Mutating a nanobody against the endoribonuclease YbeY

The target is YbeY from Actinomycetota: MTIEVTNTSGRLVPSDEITSLLTFAMGQLNLNPECDLNVGFIDDDYMTQLHIKWMDEPGSTDVLSFPMDMPENEGDVVTLGDIMISPVFAADQARVAGHSAEDEIYILATHALLHIIGYDHADSAEERVMFALQEKIVENWKNK

The starting nanobody is: EVQLVESGGGLVQAGGSLRLSCVASGITSSFFGMAWYRQPPGNERDWVATIVNGFTVYADSVKGRFTVSRDNAKNTLYLQMNSLEPEDTATYYCWDRNNKIWGQGTLVTVSS

Computed backbone of the complex, before any changes:
């Protein structure tokens, strides 16, 4: 299995849907489906520890991504990285935004994958590119 | 080393069409993506469209009017621009994410 999903958050999470979505997203982005990707659903205490340790930022957050290897050639099989999601934090964001916790998690997981493969949102133009990609990928996945 | 050369710009009347090309002299990659940006006179460079493999996304201002495509055999990125409007007037640049390089640009002027 190339996508490993773990859940230590104590919440019900859409593990099968996340595996399906990220497999689909990797295909859309022309990544080899045999690439390894790890997704952890974690509680806010652990997310706070990671957020401080790796980002030097206080408090919890919705998602963190930890890139590892980038494929250099089409067809390369690498370990892409790790994605950590707080379902509690995501549920609160979804409530404020007016959509489901599951939809928020889909967006966050796809956003994190884009970060792992080198997208960022340091400026407003790249941010719009990332948002357009993640929205289209999730939309296409829902309609497949 | 990779160089990107845009062409196909020019003067066109509103409602018209143009096809821009960006030829790469070197190895680019479909899975890291290529993009079109534009810089209107006196303004910042702004995103137009991105293609990753065959997967495409567009800025809202050009959706339905512009189509980005890539011919990997010719190492060429295209931008088909239809229903052009005066606000589309800009210098158009191609961007290769893998090599992090820009082309020199091609000017498009849309007259009313």
């Amino acid at each position: 299995m190339t996508i490993e999903v773990t859940n230590t958050s104590g919440r019900l999470v859409p593990s099968d849907e996340i595996t399906s979505l990220l497999t689909f997203a990797m295909g859309q982005l022309n990544l080899n489906p045999e690439c390894d990707l790890n997704v952890g659903f974690i509680d806010d205490d652990y997310m706070t520890q990671l957020h401080i340790k790796w980002m030097d930022e206080p408090g919890s957050t919705d998602v963190l991504s930890f890139p590892m290897d980038m494929p250099e050639n089409e067809g390369d099989v690498v370990t892409l990285g790790d994605i950590m999601i707080s379902p509690v934090f995501a549920a609160d964001q979804a409530r404020v935004a007016g959509h489901s916790a599951e939809d928020e998690i889909y967006i966050l997981a796809t956003h994190a994958l884009l970060h792992i493969i080198g997208y960022d949102h340091a400026d407003s133009a790249e941010e719009r590119v990332m948002f357009a990609l993640q929205e289209k990928i999730v939309e296409n996945w829902k309609n497949k | 080393e990779v160089q990107l050369v845009e062409s196909g710009g020019g003067l066109v009347q509103a409602g018209g069409s143009l096809r821009l090309s960006c030829v790469a002299s070197g190895i680019t990659s479909s899975f890291f993506g290529m993009a079109w940006y534009r810089q209107p006179p006196g303004n910042e460079r702004d995103w137009v469209a991105t293609i990753v493999n065959g997967f495409t996304v567009y800025a809202d201002s050009v959706k339905g009017r512009f189509t980005v495509s890539r011919d990997n055999a010719k190492n060429t990125l295209y931008l088909q621009m239809n229903s052009l409007e005066p606000e589309d007037t800009a210098t158009y640049y191609c961007w290769d994410r893998n090599n992090k390089i820009w082309g020199q640009g091609t000017l498009v002027t849309v007259s009313s």

The site combines helices and loops. The helices supply the target's nonpolar Leu29, Val129, Ala132, Leu133 and Ile137, together with the charged Glu126, Arg128 and Lys136. The loops supply Asn30, Tyr119 and the stretch from Met70 to Glu74. Of the nanobody's three binding loops, CDR1 meets Asn30 and that stretch, CDR2 lies against the helices, and CDR3 reaches Tyr119 and Glu126. Residues are numbered sequentially along each chain, not by an antibody scheme. All structures and binding effects described here are computed, and none comes from an experiment.

The starting nanobody serves as the current lead, and the first candidate changes its asparagine 99 to serine. Predicted binding is unchanged. Neither side chain keeps a steady contact with the target from this CDR3 position, so the lead keeps Asn99.

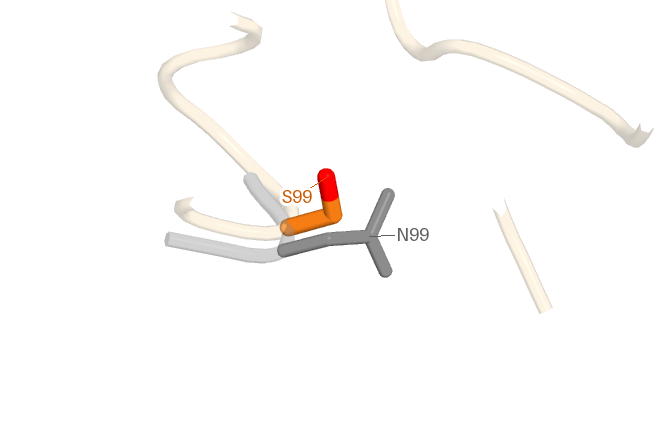
Asparagine 99 to serine, with the old side chain in gray and the new in orange; target residues, blue in these close-ups, are too distant to appear here. The close-ups each come from a single predicted structure, whose polar contacts are dashed; the text follows the consensus of the predictions, so the two can differ.

Mutating arginine 97 to leucine is favored by the calculation. In CDR3, the arginine rests against the target's Tyr119 and forms a salt bridge with Glu126, whereas leucine keeps only the tyrosine contact. Losing a salt bridge does not explain a gain, although exposed ion pairs can be worth little because both charges must shed water. The current lead now carries Leu97.

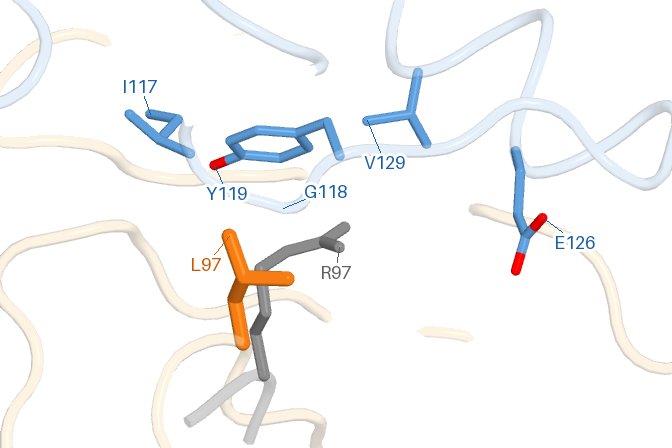
Arginine 97 to leucine, near the target's Gly118, Tyr119 and Glu126.

The next candidate changes threonine 50 to arginine and is predicted to bind far worse. Threonine, in CDR2, only grazes the target's Val129 and Leu133. With arginine, the calculation cannot place the nanobody reliably, so no new contacts can be described. A long, charged side chain probably has no room beside these nonpolar residues. Thr50 stays.

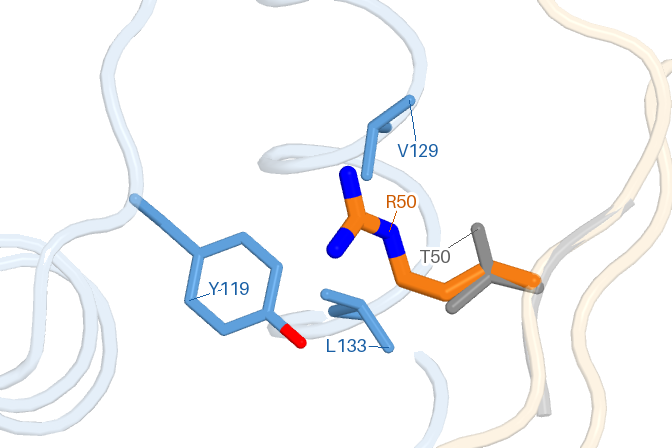
Threonine 50 to arginine, overlaid on the lead's pose, with the target's Tyr119, Val129 and Leu133.

In CDR1, phenylalanine 32 to leucine is predicted to be helpful. The phenylalanine presses against the target's Leu31, Met70 and Pro71, and its backbone hydrogen bonds to Tyr119. Leucine merely brushes Leu29, Leu31, Met70, Ile117 and Tyr119, while the binder's neighboring Phe31 trades packing against Asn30 for packing against Glu72. The smaller side chain may let the loop settle more comfortably, but the contacts offer no clear cause. Leu32 joins the lead.

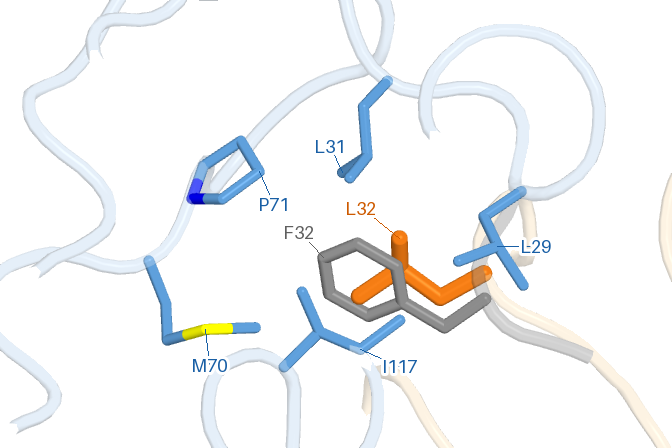
Phenylalanine 32 to leucine, among the target's Leu29, Leu31, Met70, Pro71 and Ile117.

When phenylalanine 55 is changed to leucine, predicted binding is improved. This CDR2 residue gives up its contact with the target's Gln28 but still lies against Leu133, Lys136 and Ile137. The backbone of the binder's Thr56 also gains a hydrogen bond to Lys136. Leucine preserves the hydrophobic contact with less bulk, which plausibly suits this helix surface better than a rigid ring. The mutation is carried forward.

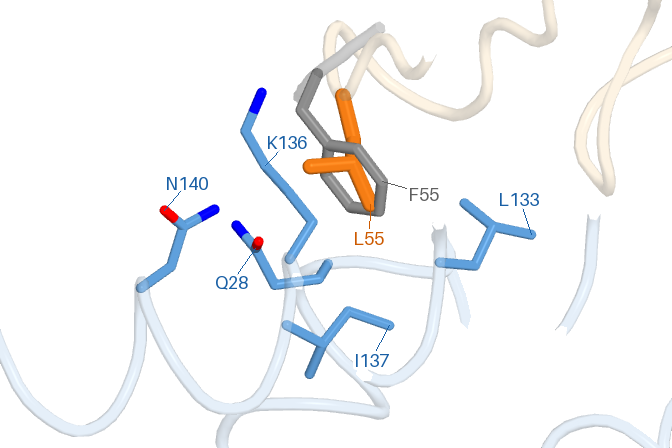
Phenylalanine 55 to leucine, beside the target's Gln28, Leu133, Lys136 and Ile137.

Serine 29 to tryptophan, in CDR1, leaves predicted binding about the same. The serine has no lasting contact, while tryptophan spreads over the target's Pro71 to Glu74. The binder's Phe31, however, loses Glu72, Asn73 and its backbone hydrogen bond to Asn30, and meets the target's Leu31 and Met70 instead. The binder's Leu32 also settles against Ile117. The new ring seems to redistribute the interface without net benefit, and the lead keeps Ser29.

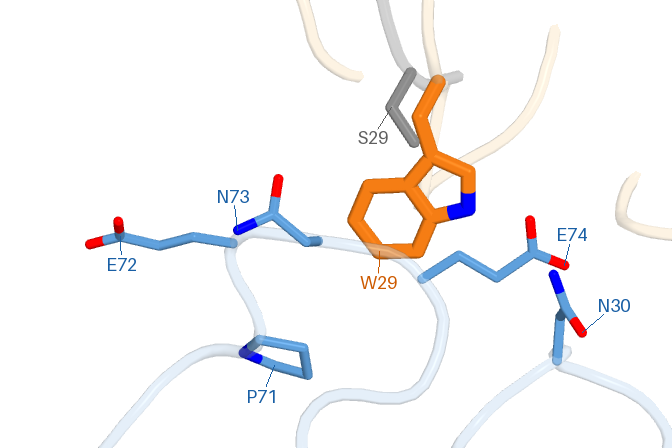
Serine 29 to tryptophan, with the target's Asn30 and Pro71 to Glu74.

Changing phenylalanine 31 to serine is computed to be unfavorable. The ring covers the target's loop from Pro71 to Glu74, and the residue's backbone hydrogen bonds to Asn30. Serine retains neither interaction and makes only glancing contact with Leu29 and Asn30. Even a largely polar loop offers carbon surfaces for a ring to cover, and serine is probably too small to reach them. Phe31 is retained.

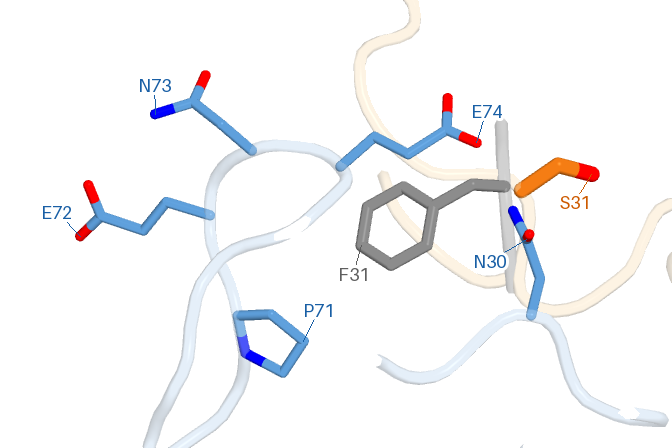
Phenylalanine 31 to serine, facing the target's Asn30 and Pro71 to Glu74.

The next candidate combines glycine 54 to glutamine with leucine 97 back to arginine, and it is predicted to bind better. Position 54, in CDR2, makes no steady target contact with either residue. At position 97, leucine's contacts with the target's Gly118 and Tyr119 give way to the Glu126 salt bridge, plus packing and a hydrogen bond with Tyr119. The binder's Thr56 loses its bond to Lys136.

Arginine's polar contacts are a tempting explanation, but leucine was preferred here in the earlier background. Glutamine could instead act indirectly, by restricting a backbone that glycine leaves flexible. Since the mutations arrive together, neither can be given the credit. Both enter the current lead.

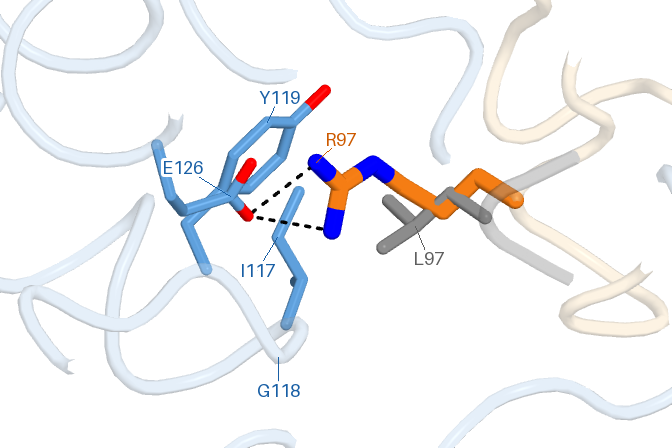
Leucine 97 to arginine, near the target's Gly118, Tyr119 and Glu126.

Threonine 50 to serine is predicted to be harmless. Both side chains lightly touch the target's Val129, so threonine's extra methyl group appears to contribute little. Together with the arginine result, this suggests that the position needs to stay small. With nothing gained, Thr50 remains.

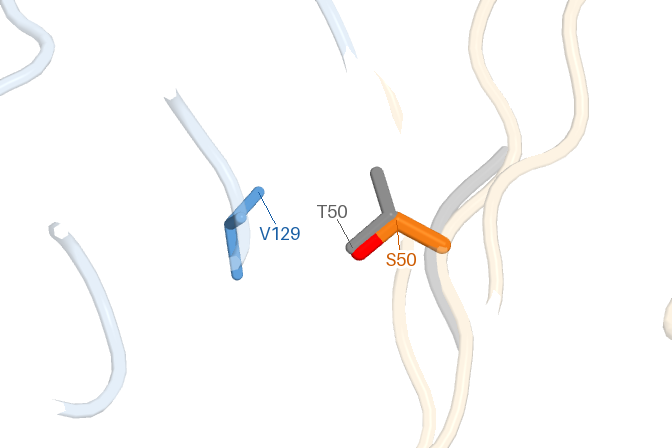
Threonine 50 to serine, next to the target's Val129.

With asparagine 53 changed to arginine, predicted binding is essentially unchanged. The CDR2 asparagine hydrogen bonds to the backbone of the target's Gly27 and rests against Asn30. Arginine keeps the Asn30 contact and moves the hydrogen bond to that residue, while the binder's Leu55 picks up Gln28. One polar interaction apparently substitutes for another, and the lead keeps Asn53.

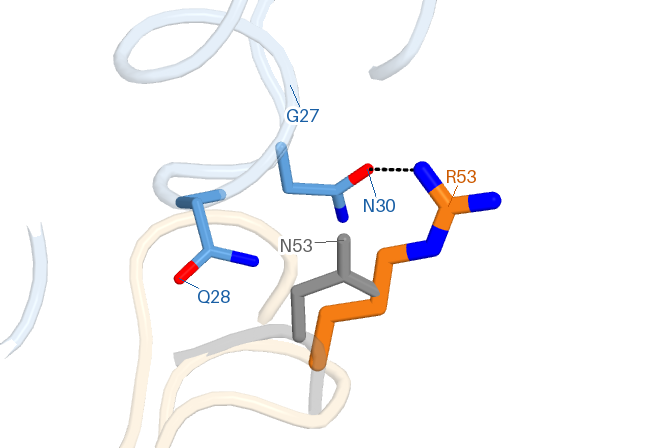
Asparagine 53 to arginine, with the target's Gly27, Gln28 and Asn30.

The calculation disfavors arginine 97 to tryptophan. Tryptophan lies against the target's Gly118 and Tyr119 but loses the hydrogen bond to Tyr119 and the salt bridge to Glu126. Those losses may matter, yet leucine also lacked both bonds and fared well earlier, so the bulk and rigidity of the ring may be part of the cost. Arg97 is kept.

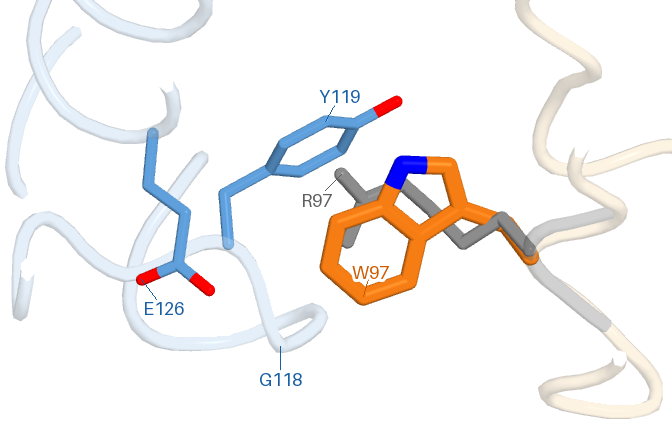
Arginine 97 to tryptophan, against the target's Gly118, Tyr119 and Glu126.

Two CDR2 mutations, valine 52 to phenylalanine and valine 57 to leucine, are together computed to be strongly unfavorable. Phe52 keeps the target's Leu29 and adds Leu133, while Leu57 keeps Leu133 and Lys136 but loses Ala132. Nearby, the binder's Leu55 loses Leu133 and Ile137, and Asn53 loses its bond to Gly27. The added bulk probably pushes the loop out of its close fit, though the blame cannot be assigned to either mutation alone. Both valines stay.

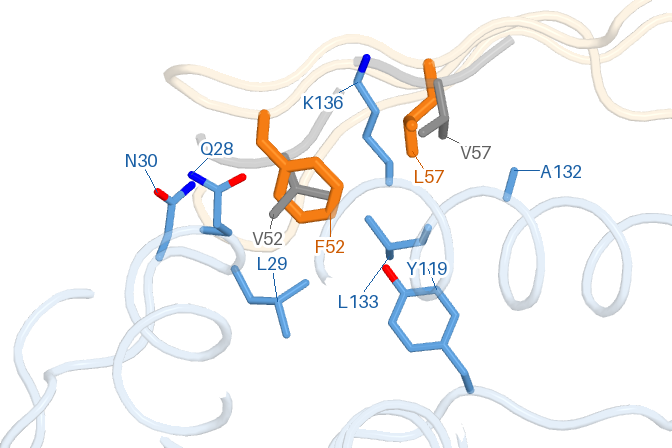
Valine 52 to phenylalanine and valine 57 to leucine, near the target's Leu29, Ala132, Leu133 and Lys136.

Phenylalanine 31 to serine, now made in the updated lead, is predicted to be harmful. As before, the contacts with the target's Pro71 to Glu74 and the hydrogen bond to Asn30 disappear, leaving faint contact with Leu29 and Asn30. The target's Tyr119 gains a hydrogen bond from the binder's Leu32 backbone but loses the one with Arg97. The same result in two backgrounds strengthens the case for the ring, which the lead retains.

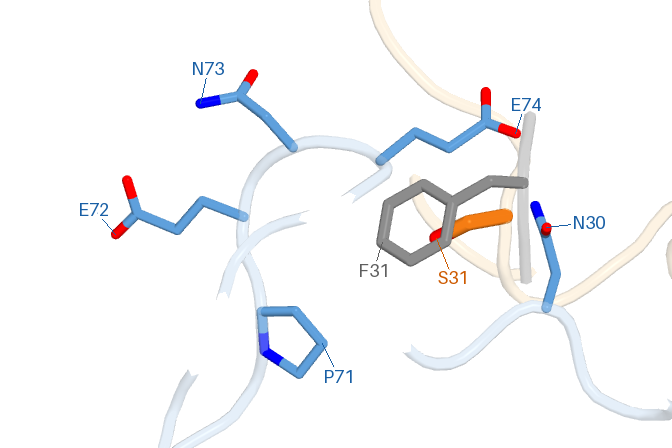
Phenylalanine 31 to serine in the updated lead, with the target's Asn30 and Pro71 to Glu74.

For leucine 55 to glutamate, predicted binding is sharply reduced. Glutamate touches the target's Gln28, hydrogen bonds to Gln28 and Asn140, and forms a salt bridge with Lys136, to which the binder's Thr56 backbone also bonds again. Yet leucine's nonpolar packing against Leu133, Lys136 and Ile137 is gone. The new bonds apparently cannot repay the cost of uncovering a hydrophobic patch and drawing a charge out of water. Leu55 remains.

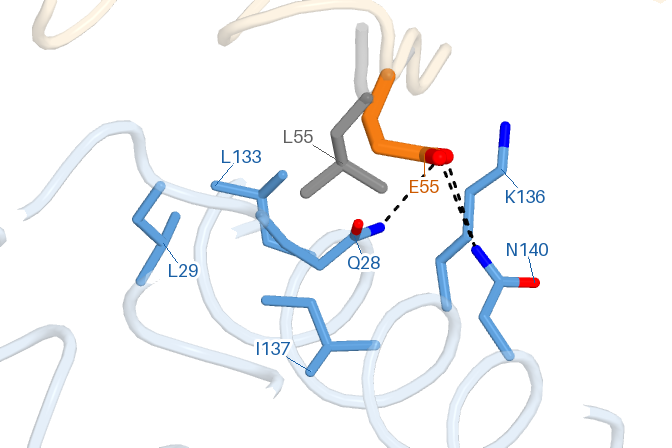
Leucine 55 to glutamate, among the target's Gln28, Leu133, Lys136, Ile137 and Asn140.

Changing asparagine 53 to lysine is predicted to be neutral. Lysine stays against the target's Asn30 but drops the hydrogen bond to Gly27 without replacing it, which suggests that this bond is dispensable. The lead keeps Asn53.

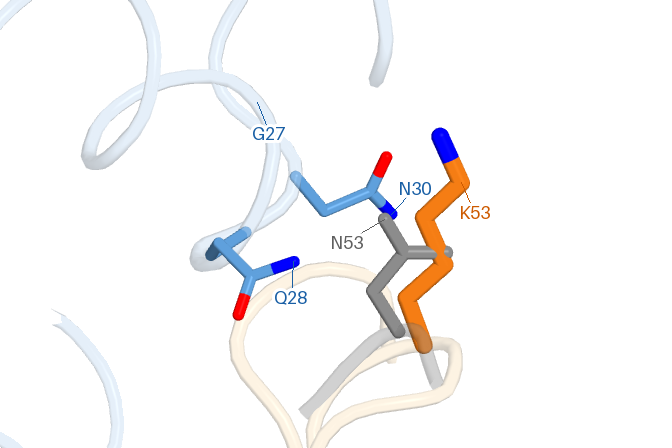
Asparagine 53 to lysine, beside the target's Gly27, Gln28 and Asn30.

The best design overall carries phenylalanine 32 to leucine, glycine 54 to glutamine and phenylalanine 55 to leucine, with position 97 back at its original arginine. It is predicted to bind far better than the starting nanobody, and its interface is modeled with confidence.

Its sequence is: EVQLVESGGGLVQAGGSLRLSCVASGITSSFLGMAWYRQPPGNERDWVATIVNQLTVYADSVKGRFTVSRDNAKNTLYLQMNSLEPEDTATYYCWDRNNKIWGQGTLVTVSS

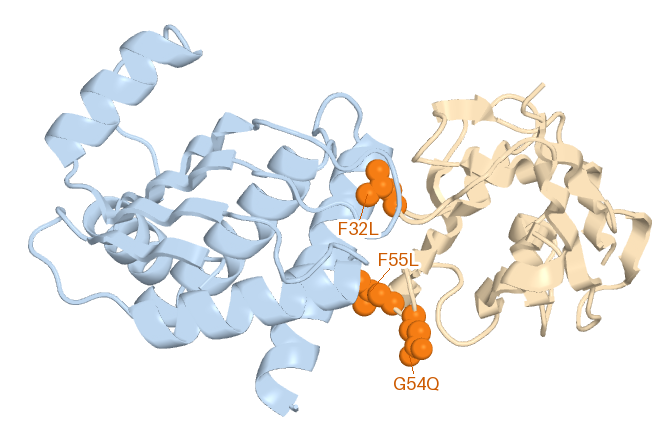
The final complex, with the target in pale blue, the binder in pale orange and the side chains that differ from the start as orange spheres.

Against this target, the predictions favor compact hydrophobic side chains on the helices: the binder's Leu55 over Leu133, Lys136 and Ile137, Val52 against Leu29, and Val57 against Ala132, Leu133 and Lys136. In CDR1, they favor a large side chain such as phenylalanine at 31 to cover the target's Pro71 to Glu74, with leucine rather than a second ring at 32. Position 97 can meet the target's Tyr119 with leucine or with arginine, which also pairs with Glu126 and was carried forward alongside Gln54. The binder's framework adds an Asp46 salt bridge to Arg128 and Trp47 packing against Arg128, Val129 and Ala132, though neither residue was varied.

Binder positions 29, 53 and 99 tolerate the substitutions tried, and position 50 accepts serine or threonine. The calculations argue against arginine at 50, glutamate at 55, serine at 31, tryptophan at 97, and enlarging 52 and 57 together. On the helices especially, they favor a close nonpolar fit over added bulk or extra polar bonds.